# Side-chain swaps in a minibinder against a bacterial transposase-family protein

The target was a protein from Gammaproteobacteria, or possibly one domain of it, classed among transposases and their inactivated derivatives.

Target sequence: MTSARRMLIDANTTPFYHVINRCVRRAFLCGEDKLTGRSYEHRRGWIVDKIKALSAIFCIDICAYAVMNNHYHLVLKIDVEEAKTLSPKEVISRWCQITKGHTVATKYMNGEALIDGERMLLDGLITEWHERLSSISCL

Starting 64-residue minibinder: ESLYKKILRILKENGLGAMFAYLKKKFSEKEAARYALAFLVAIDENGDSDEDVIKAFNLKDFED

Predicted starting complex, target first:
């Protein structure tokens, strides 16, 4: 289970956060794996690639990172201007890269007609997913 | 007073926001983030002692 600690660094213009994530279930970061005896530089690259991929999905910029054997540190910036510019379709597209989303969103993306109840549900989902894409806690 | 001690003093006296603002004046935003990260990592690993933090600080990672 990953645990995280966040501190607000600069509250005046765009919030910056210091995040510590610890991967304690397995020694799969860059830790010593005596069973394999192998270098863990390959695993370090995987972690960096995943962080960058999530940064591309979320409206969050990775300002700096340090990957340790059993945890990593990030300095993040919430990209408020990017968040403001996302269209409903962009919100759906990004969120569905993380989860299955919802059948009503799939119907909408395929150009299928939605009845009023489905549209109301979709609008609520888009709003919630939009907020989550700018949320450090969902990362 | 060395740059490292000044940065730590600003952190302790005025908080993280002031430290980051100071770093942004001295460096680019990216470099300021890297230096802030290095100090925060060093503090997390070595506690509150200024001398322990400075000793643990890896200058090589932040010379360029």
């Amino acid at each position: 289970m990953t645990s995280a600690r966040r501190m607000l660094i600069d509250a005046n213009t765009t919030p910056f956060y210091h995040v510590i994530n610890r991967c304690v279930r397995r020694a799969f970061l860059c830790g010593e794996d005596k069973l394999t005896g192998r270098s863990y530089e390959h695993r370090r690259g995987w972690i960096v690639d995943k962080i960058k991929a999530l940064s591309a999905i979320f409206c969050i910029d990775i300002c700096a990172y340090a990957v340790m054997n059993n945890h990593y540190h990030l300095v993040l910036k919430i990209d408020v201007e990017e968040a403001k510019t996302l269209s409903p379709k962009e919100v759906i597209s990004r969120w569905c890269q993380i989860t299955k989303g919802h059948t009503v969103a799939t119907k909408y993306m395929n150009g299928e007609a939605l009845i009023d109840g489905e549209r109301m549900l979709l609008d609520g989902l888009i709003t919630e997913w939009h907020e989550r894409l700018s949320s450090i806690s969902c990362l | 007073e060395s740059l490292y001690k000044k940065i730590l003093r600003i952190l302790k006296e005025n908080g993280l926001g002031a430290m980051f603002a100071y770093l942004k004046k001295k460096f680019s935003e990216k470099e300021a983030a890297r230096y802030a990260l290095a100090f925060l990592v060093a503090i997390d690993e070595n506690g509150d002692s200024d001398e322990d933090v400075i000793k643990a600080f890896n200058l090589k990672d932040f010379e360029d």

The site centred on the target's strands, where Met7, Phe16, Ala64, Tyr65 and Val75 offered a largely nonpolar surface alongside His18 and His73. The binder met it with helices 2 and 3. All structures and binding effects described here, however plausible, were computed rather than measured.

## Round 1: G17M

The modelled interface after G17M was less stable than that of the starting design. Binder Gly17, in helix 2, had made a backbone hydrogen bond with target Ile9. The variant could not be placed reliably, perhaps because a side chain obstructed this close approach.

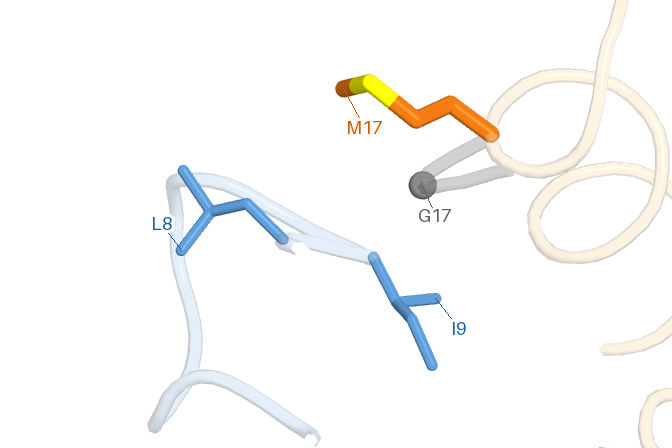
G17M near target Leu8 and Ile9, with the old side chain gray, the new one orange and target residues blue. In every panel, a dashed line is a polar contact in that particular model; the text follows the consensus of the predictions, so the two can differ.

## Round 2: L37M+L40Y+V41N

As a result of L37M+L40Y+V41N, predicted affinity fell. In binder helix 3, Leu37 had rested on target Ala64, Tyr65, His73 and Val75, Leu40 on His18, and Val41 on Met68 and His73. No dependable complex emerged, and either added bulk or polarity could have been responsible.

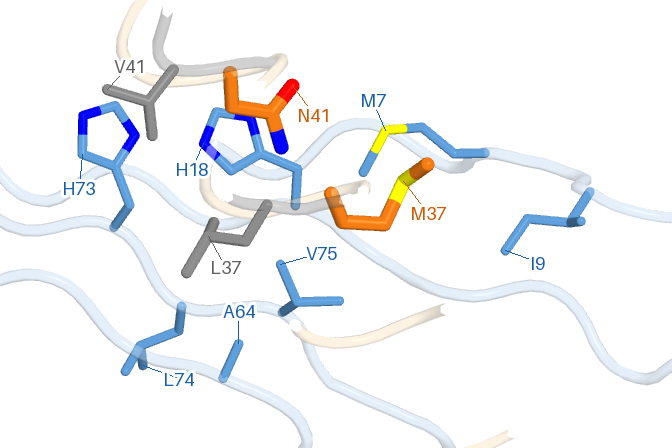
L37M+V41N near target His18, Ala64, His73 and Val75.

## Round 3: D61K

The binder bearing D61K was predicted to stick about as well as the starting design, which remained the current lead. Neither residue at this loop position touched the target consistently, which probably made the charge reversal harmless.

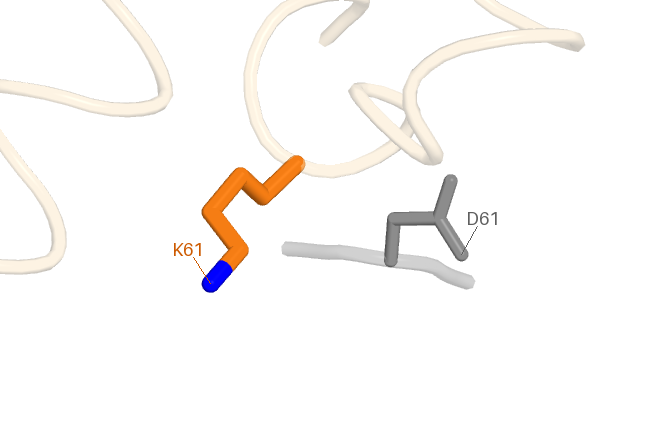
D61K, with no target residue near enough to draw.

## Round 4: L37A+V41I

The interface after L37A+V41I was computed to be less stable. These helix 3 swaps removed bulk over target Ala64 and Val75 and added some beside Met68. Without a credible placement, their effects could not be separated.

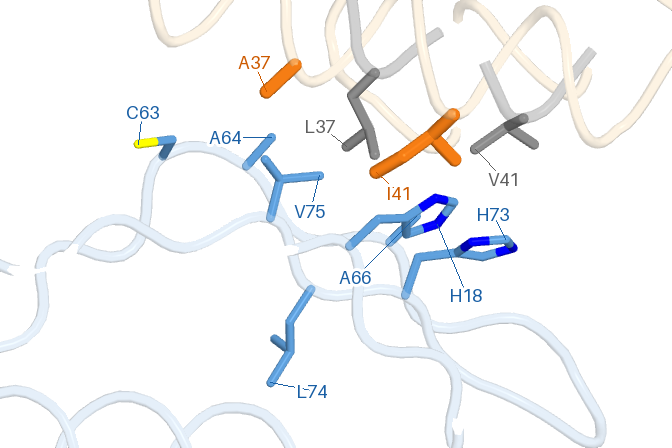
L37A+V41I near target Ala64, His73 and Val75.

## Round 5: L40I+V41I+E45Y

With L40I+V41I+E45Y, predicted affinity was gained, and this helix 3 variant became the current lead. Binder Ile40 still met target His18, and Ile41 still met Met68 and His73. Binder Glu45 had grazed target His71, whereas Tyr45 found no steady partner. Elsewhere, binder Leu16 reached target His18 and Glu29 settled against Lys77, while Asp44 drew away from His73. The isoleucines may have fitted more snugly, but no swap was tested alone.

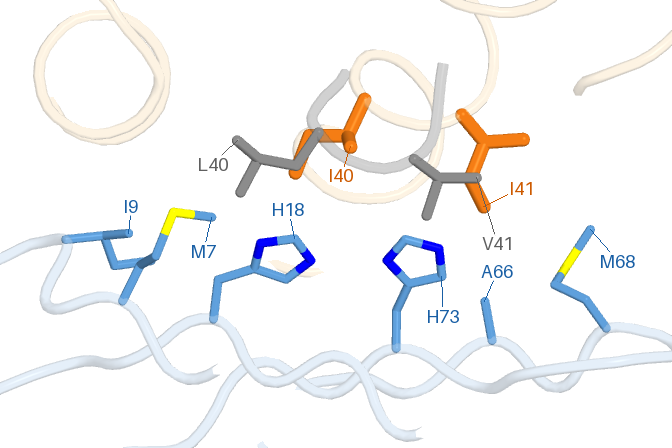
L40I+V41I near target His18, Met68 and His73.

## Round 6: G17R+L37A

The binder bearing G17R+L37A was expected to stick less well than the current lead. It put a long, charged side chain beside target Ile9 and trimmed the leucine covering target Tyr65 and Val75. Its position was uncertain, although crowding at binder position 17 would agree with round 1.

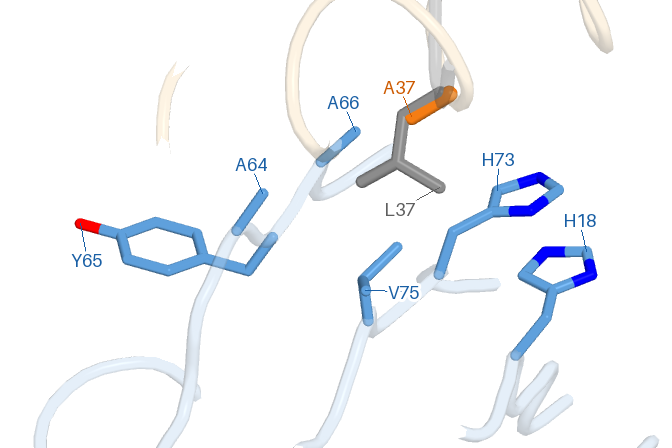
L37A near target Ala64, Tyr65, His73 and Val75.

## Round 7: A33G+R34F+L37D

The modelled interface after A33G+R34F+L37D was far less stable, with no reliable arrangement. Binder Ala33 had lain against target Cys63 and Val75, while Arg34 had only brushed Ala64. Glycine may have loosened helix 3, and aspartate would have brought a charge into the nonpolar seat of binder Leu37.

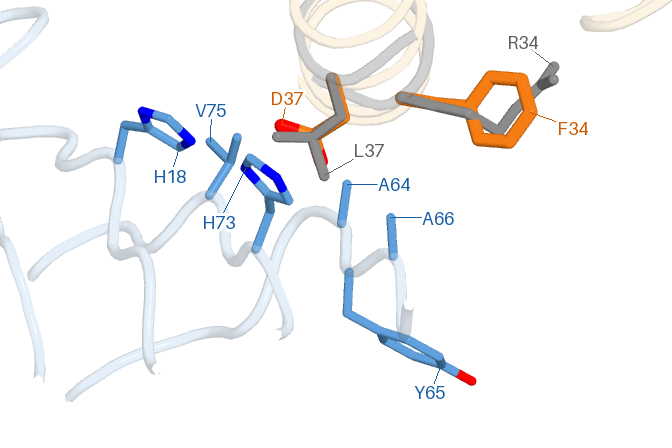
R34F+L37D near target Ala64, Tyr65 and Val75.

## Round 8: R9K+M19F+I41K

As a result of R9K+M19F+I41K, much predicted affinity was lost, and the binder could not be confidently positioned. Its Arg9 (helix 1) and Met19 (helix 2) had lacked steady target contacts. Suspicion therefore fell on the charge replacing binder Ile41 against target Met68 and His73, although effects on folding remained possible.

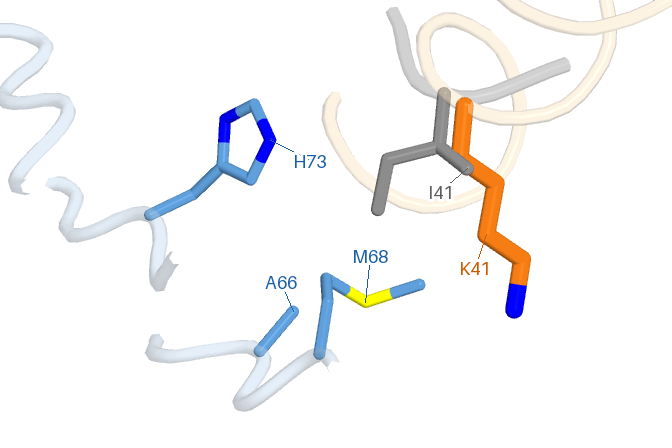
I41K near target Ala66, Met68 and His73.

## Round 9: K60V+E63L

The binder bearing K60V+E63L was predicted to stick far better and became the current lead. Neither original residue in its C-terminal loop had engaged the target steadily. Now Leu63 nestled against target Ile51, Lys52, Ile62 and Tyr65, while Val60 skimmed Ala64, Tyr65 and Ala66. Binder Asp61 gained a backbone hydrogen bond with target Tyr65, and binder Tyr45 and Leu59 reached Met68. Together, the nonpolar replacements apparently turned the tail into an additional anchor.

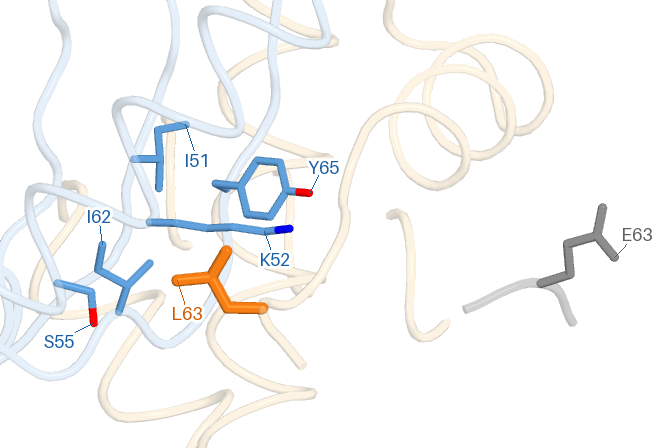
E63L near target Ile51, Lys52, Ile62 and Tyr65.

## Round 10: F20I+D44Y+D61F

The computed interface after F20I+D44Y+D61F was less stable. In binder helix 2, Ile20 kept target Phe16 but lost Met7. Binder Tyr44 met target His71, where aspartate had grazed His73, and Phe61 added target Arg44 while retaining Tyr65. Binder Leu16 exchanged target Met7 for Phe16 and Tyr17, Ala33 lost Val75, and Phe62 lost Ala64. The new aromatic contacts seemingly did not repay the disturbed packing.

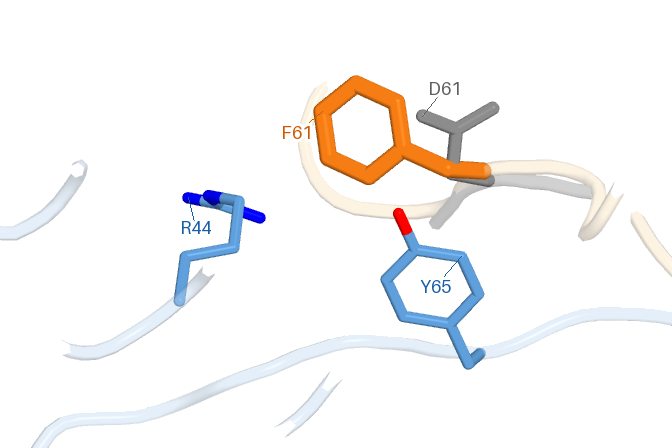
D61F near target Arg44 and Tyr65.

## Round 11: L16M+D61K

With L16M+D61K, predicted affinity dropped sharply. In binder helix 2, Met16 kept target Met7 and His18 but traded Arg5 for Ile9. Binder Lys61 preserved both the packing and the backbone bond with target Tyr65. These modest changes did not explain so large a loss.

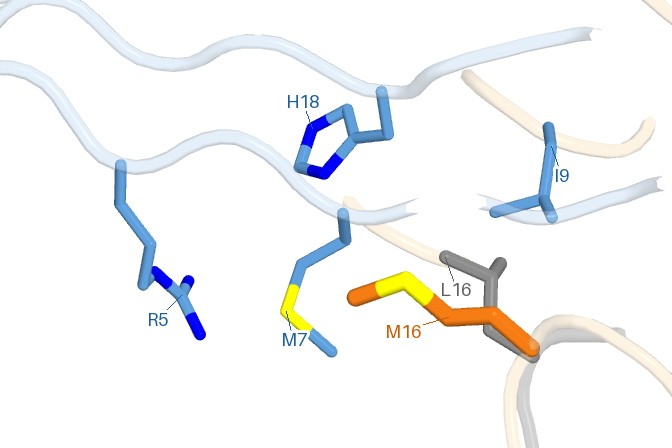
L16M near target Arg5, Met7, Ile9 and His18.

## Round 12: E29D+L37E+F62Y

The binder bearing E29D+L37E+F62Y was expected to stick far worse than the current lead and had no trustworthy placement. Its Glu29 had formed a salt bridge with target Lys77, and its Phe62 had covered Ala64. Burying glutamate at binder position 37, beside target Val75, was a likely but unisolated cost.

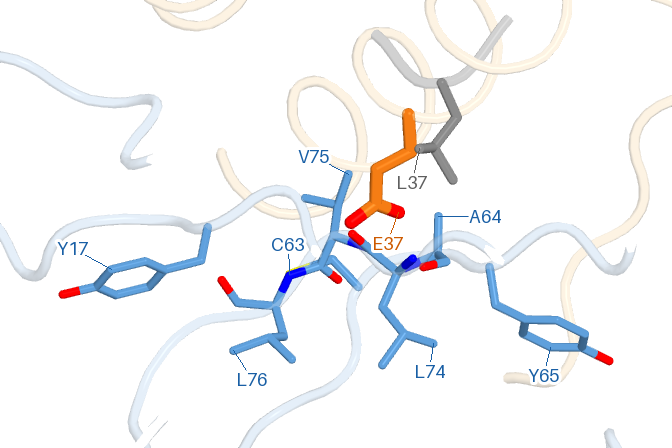
L37E near target Cys63, Ala64, Tyr65 and Val75.

## Round 13: L16M+A33I

The predicted interface after L16M+A33I was less stable. Binder Met16 retained only target His18. In helix 3, Ile33 kept target Val75 but exchanged Cys63 for Phe16, and binder Glu29 lost its salt bridge, suggesting that the swaps disturbed neighbouring contacts.

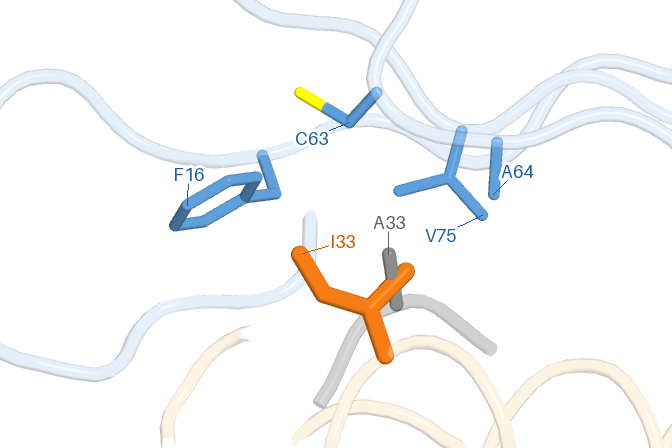
A33I near target Phe16, Cys63 and Val75.

## Round 14: L16M

As a result of L16M alone, much predicted affinity was lost. Binder Met16 again touched target Met7, Ile9 and His18 but not Arg5. This swap could thus account for round 11, while A33I may have softened its effect in round 13. Branched leucine possibly fitted better than flexible methionine, although the contacts gave no clear reason.

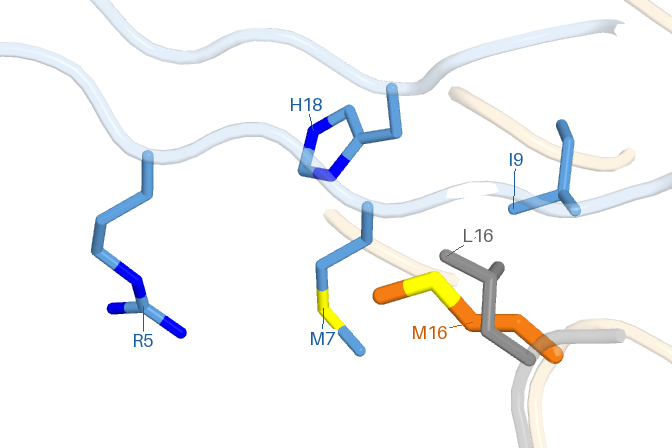
L16M beside target Arg5, Met7, Ile9 and His18.

## Round 15: E29Y

The binder bearing E29Y was modelled to stick about as well as the current lead, and the swap was not kept. In helix 3, Tyr29 still touched target Phe16, Cys63 and Lys77. It gave up the salt bridge but replaced a like-charge approach to target Asp61 with a hydrogen bond, plausibly an even trade.

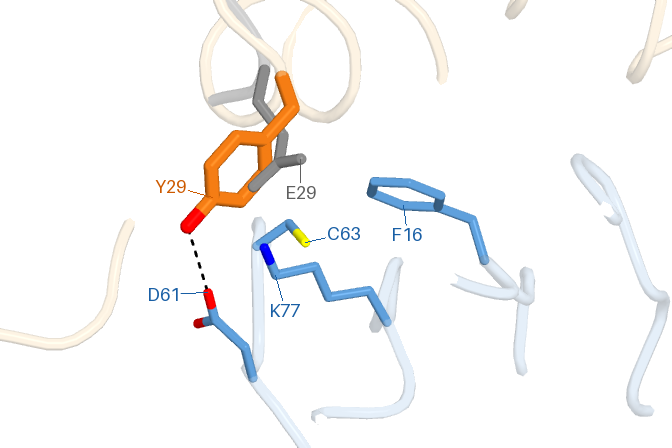
E29Y near target Phe16, Asp61, Cys63 and Lys77.

## Round 16: K30M+L37F

The modelled interface after K30M+L37F was far less stable, and its geometry was unresolved. In helix 3, binder Lys30 had scarcely reached target Cys63, whereas Leu37 sat centrally against the strands. A rigid ring there may have been too bulky.

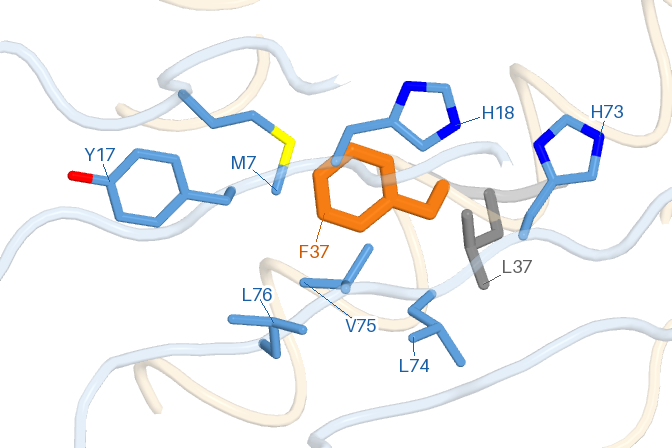
L37F near target His18, His73 and Val75.

## Round 17: I40F

With I40F, predicted affinity declined. Binder Phe40 still lay against target His18, but binder Leu16 lost its contact with that histidine. The larger ring perhaps crowded a surface shared by helices 2 and 3.

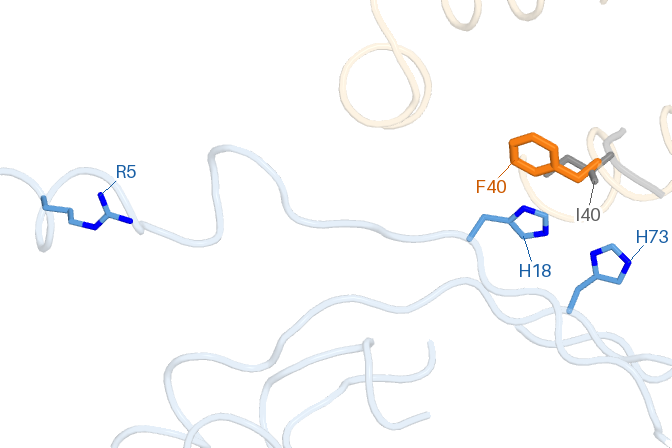
I40F near target Arg5, His18 and His73.

## Round 18: L37A

The binder bearing L37A was predicted to stick better and became the current lead. It shifted on the target, with Ala37 keeping target Ala64 and Val75, gaining Cys63 and releasing Tyr65 and His73. Binder Phe20 gained target Thr13, Ala33 gained Phe16, and Ile40 gained Met7. Meanwhile, binder Leu16 left target His18, and Glu29 lost Phe16 and its salt bridge.

The smaller side chain apparently let helix 3 reseat. The same swap had accompanied predicted losses in rounds 4 and 6, so its value probably depended on context, perhaps including the anchored tail.

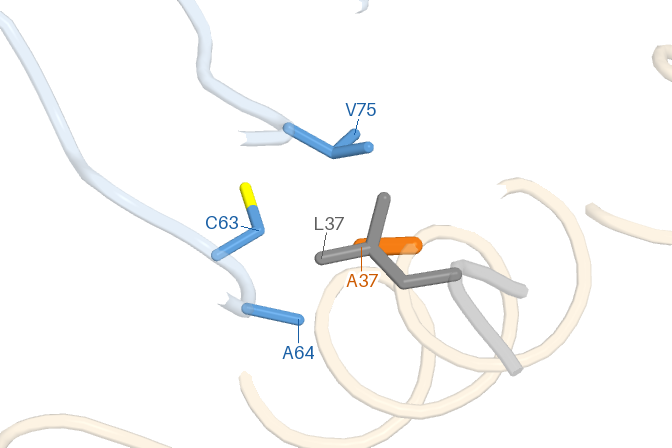
L37A near target Cys63, Ala64 and Val75.

## Round 19: F20D+I40L+I41D

The computed interface after F20D+I40L+I41D was far less stable, with no convincing placement. Binder Phe20 had covered target Thr13 and Phe16; Ile40 had met Met7, Phe16, His18 and Val75; and Ile41 had met Ala64, Tyr65, His73 and Val75. Aspartates would probably be costly to bury against this largely nonpolar surface.

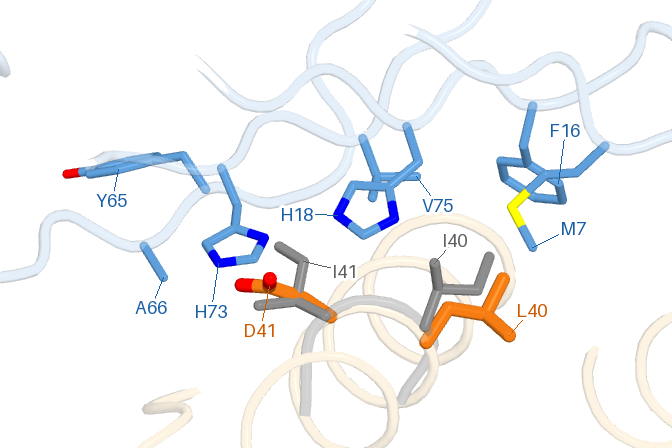
I40L+I41D near target Phe16, His18, Tyr65, His73 and Val75.

## The final design

The best design came from round 18 and carried L37A+L40I+V41I+E45Y+K60V+E63L. It was predicted to bind far better than the start, through a confidently modelled interface.

Final sequence: ESLYKKILRILKENGLGAMFAYLKKKFSEKEAARYAAAFIIAIDYNGDSDEDVIKAFNLVDFLD

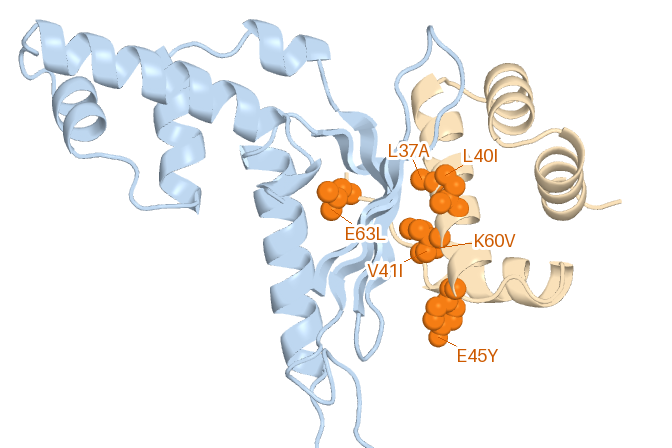
The final complex, with the target pale blue, the binder pale orange and side chains that differ from the start as orange spheres.

## What the predictions favored

The predictions favored a closely fitted nonpolar face. In binder helix 2, this meant leucine at 16 against target Met7 and Ile9, and phenylalanine at 20 against Thr13 and Phe16. In helix 3, small alanines at 33, 36 and 37 accompanied branched isoleucines at 40 and 41 across the target's strands. Binder Asp44 met target His18, while Tyr45 and Leu59 covered Met68.

The largest predicted gain came from nonpolar residues at binder positions 60 and 63 together, with Leu63 against target Ile51, Lys52, Ile62 and Tyr65, supported by the backbone bond from binder Asp61 to Tyr65.

The predictions disfavored methionine at binder positions 16 and 17 and phenylalanine at 40. Charges at 20, 37 or 41 and an aromatic ring at 37 also appeared worth avoiding, although that evidence came only from combined swaps.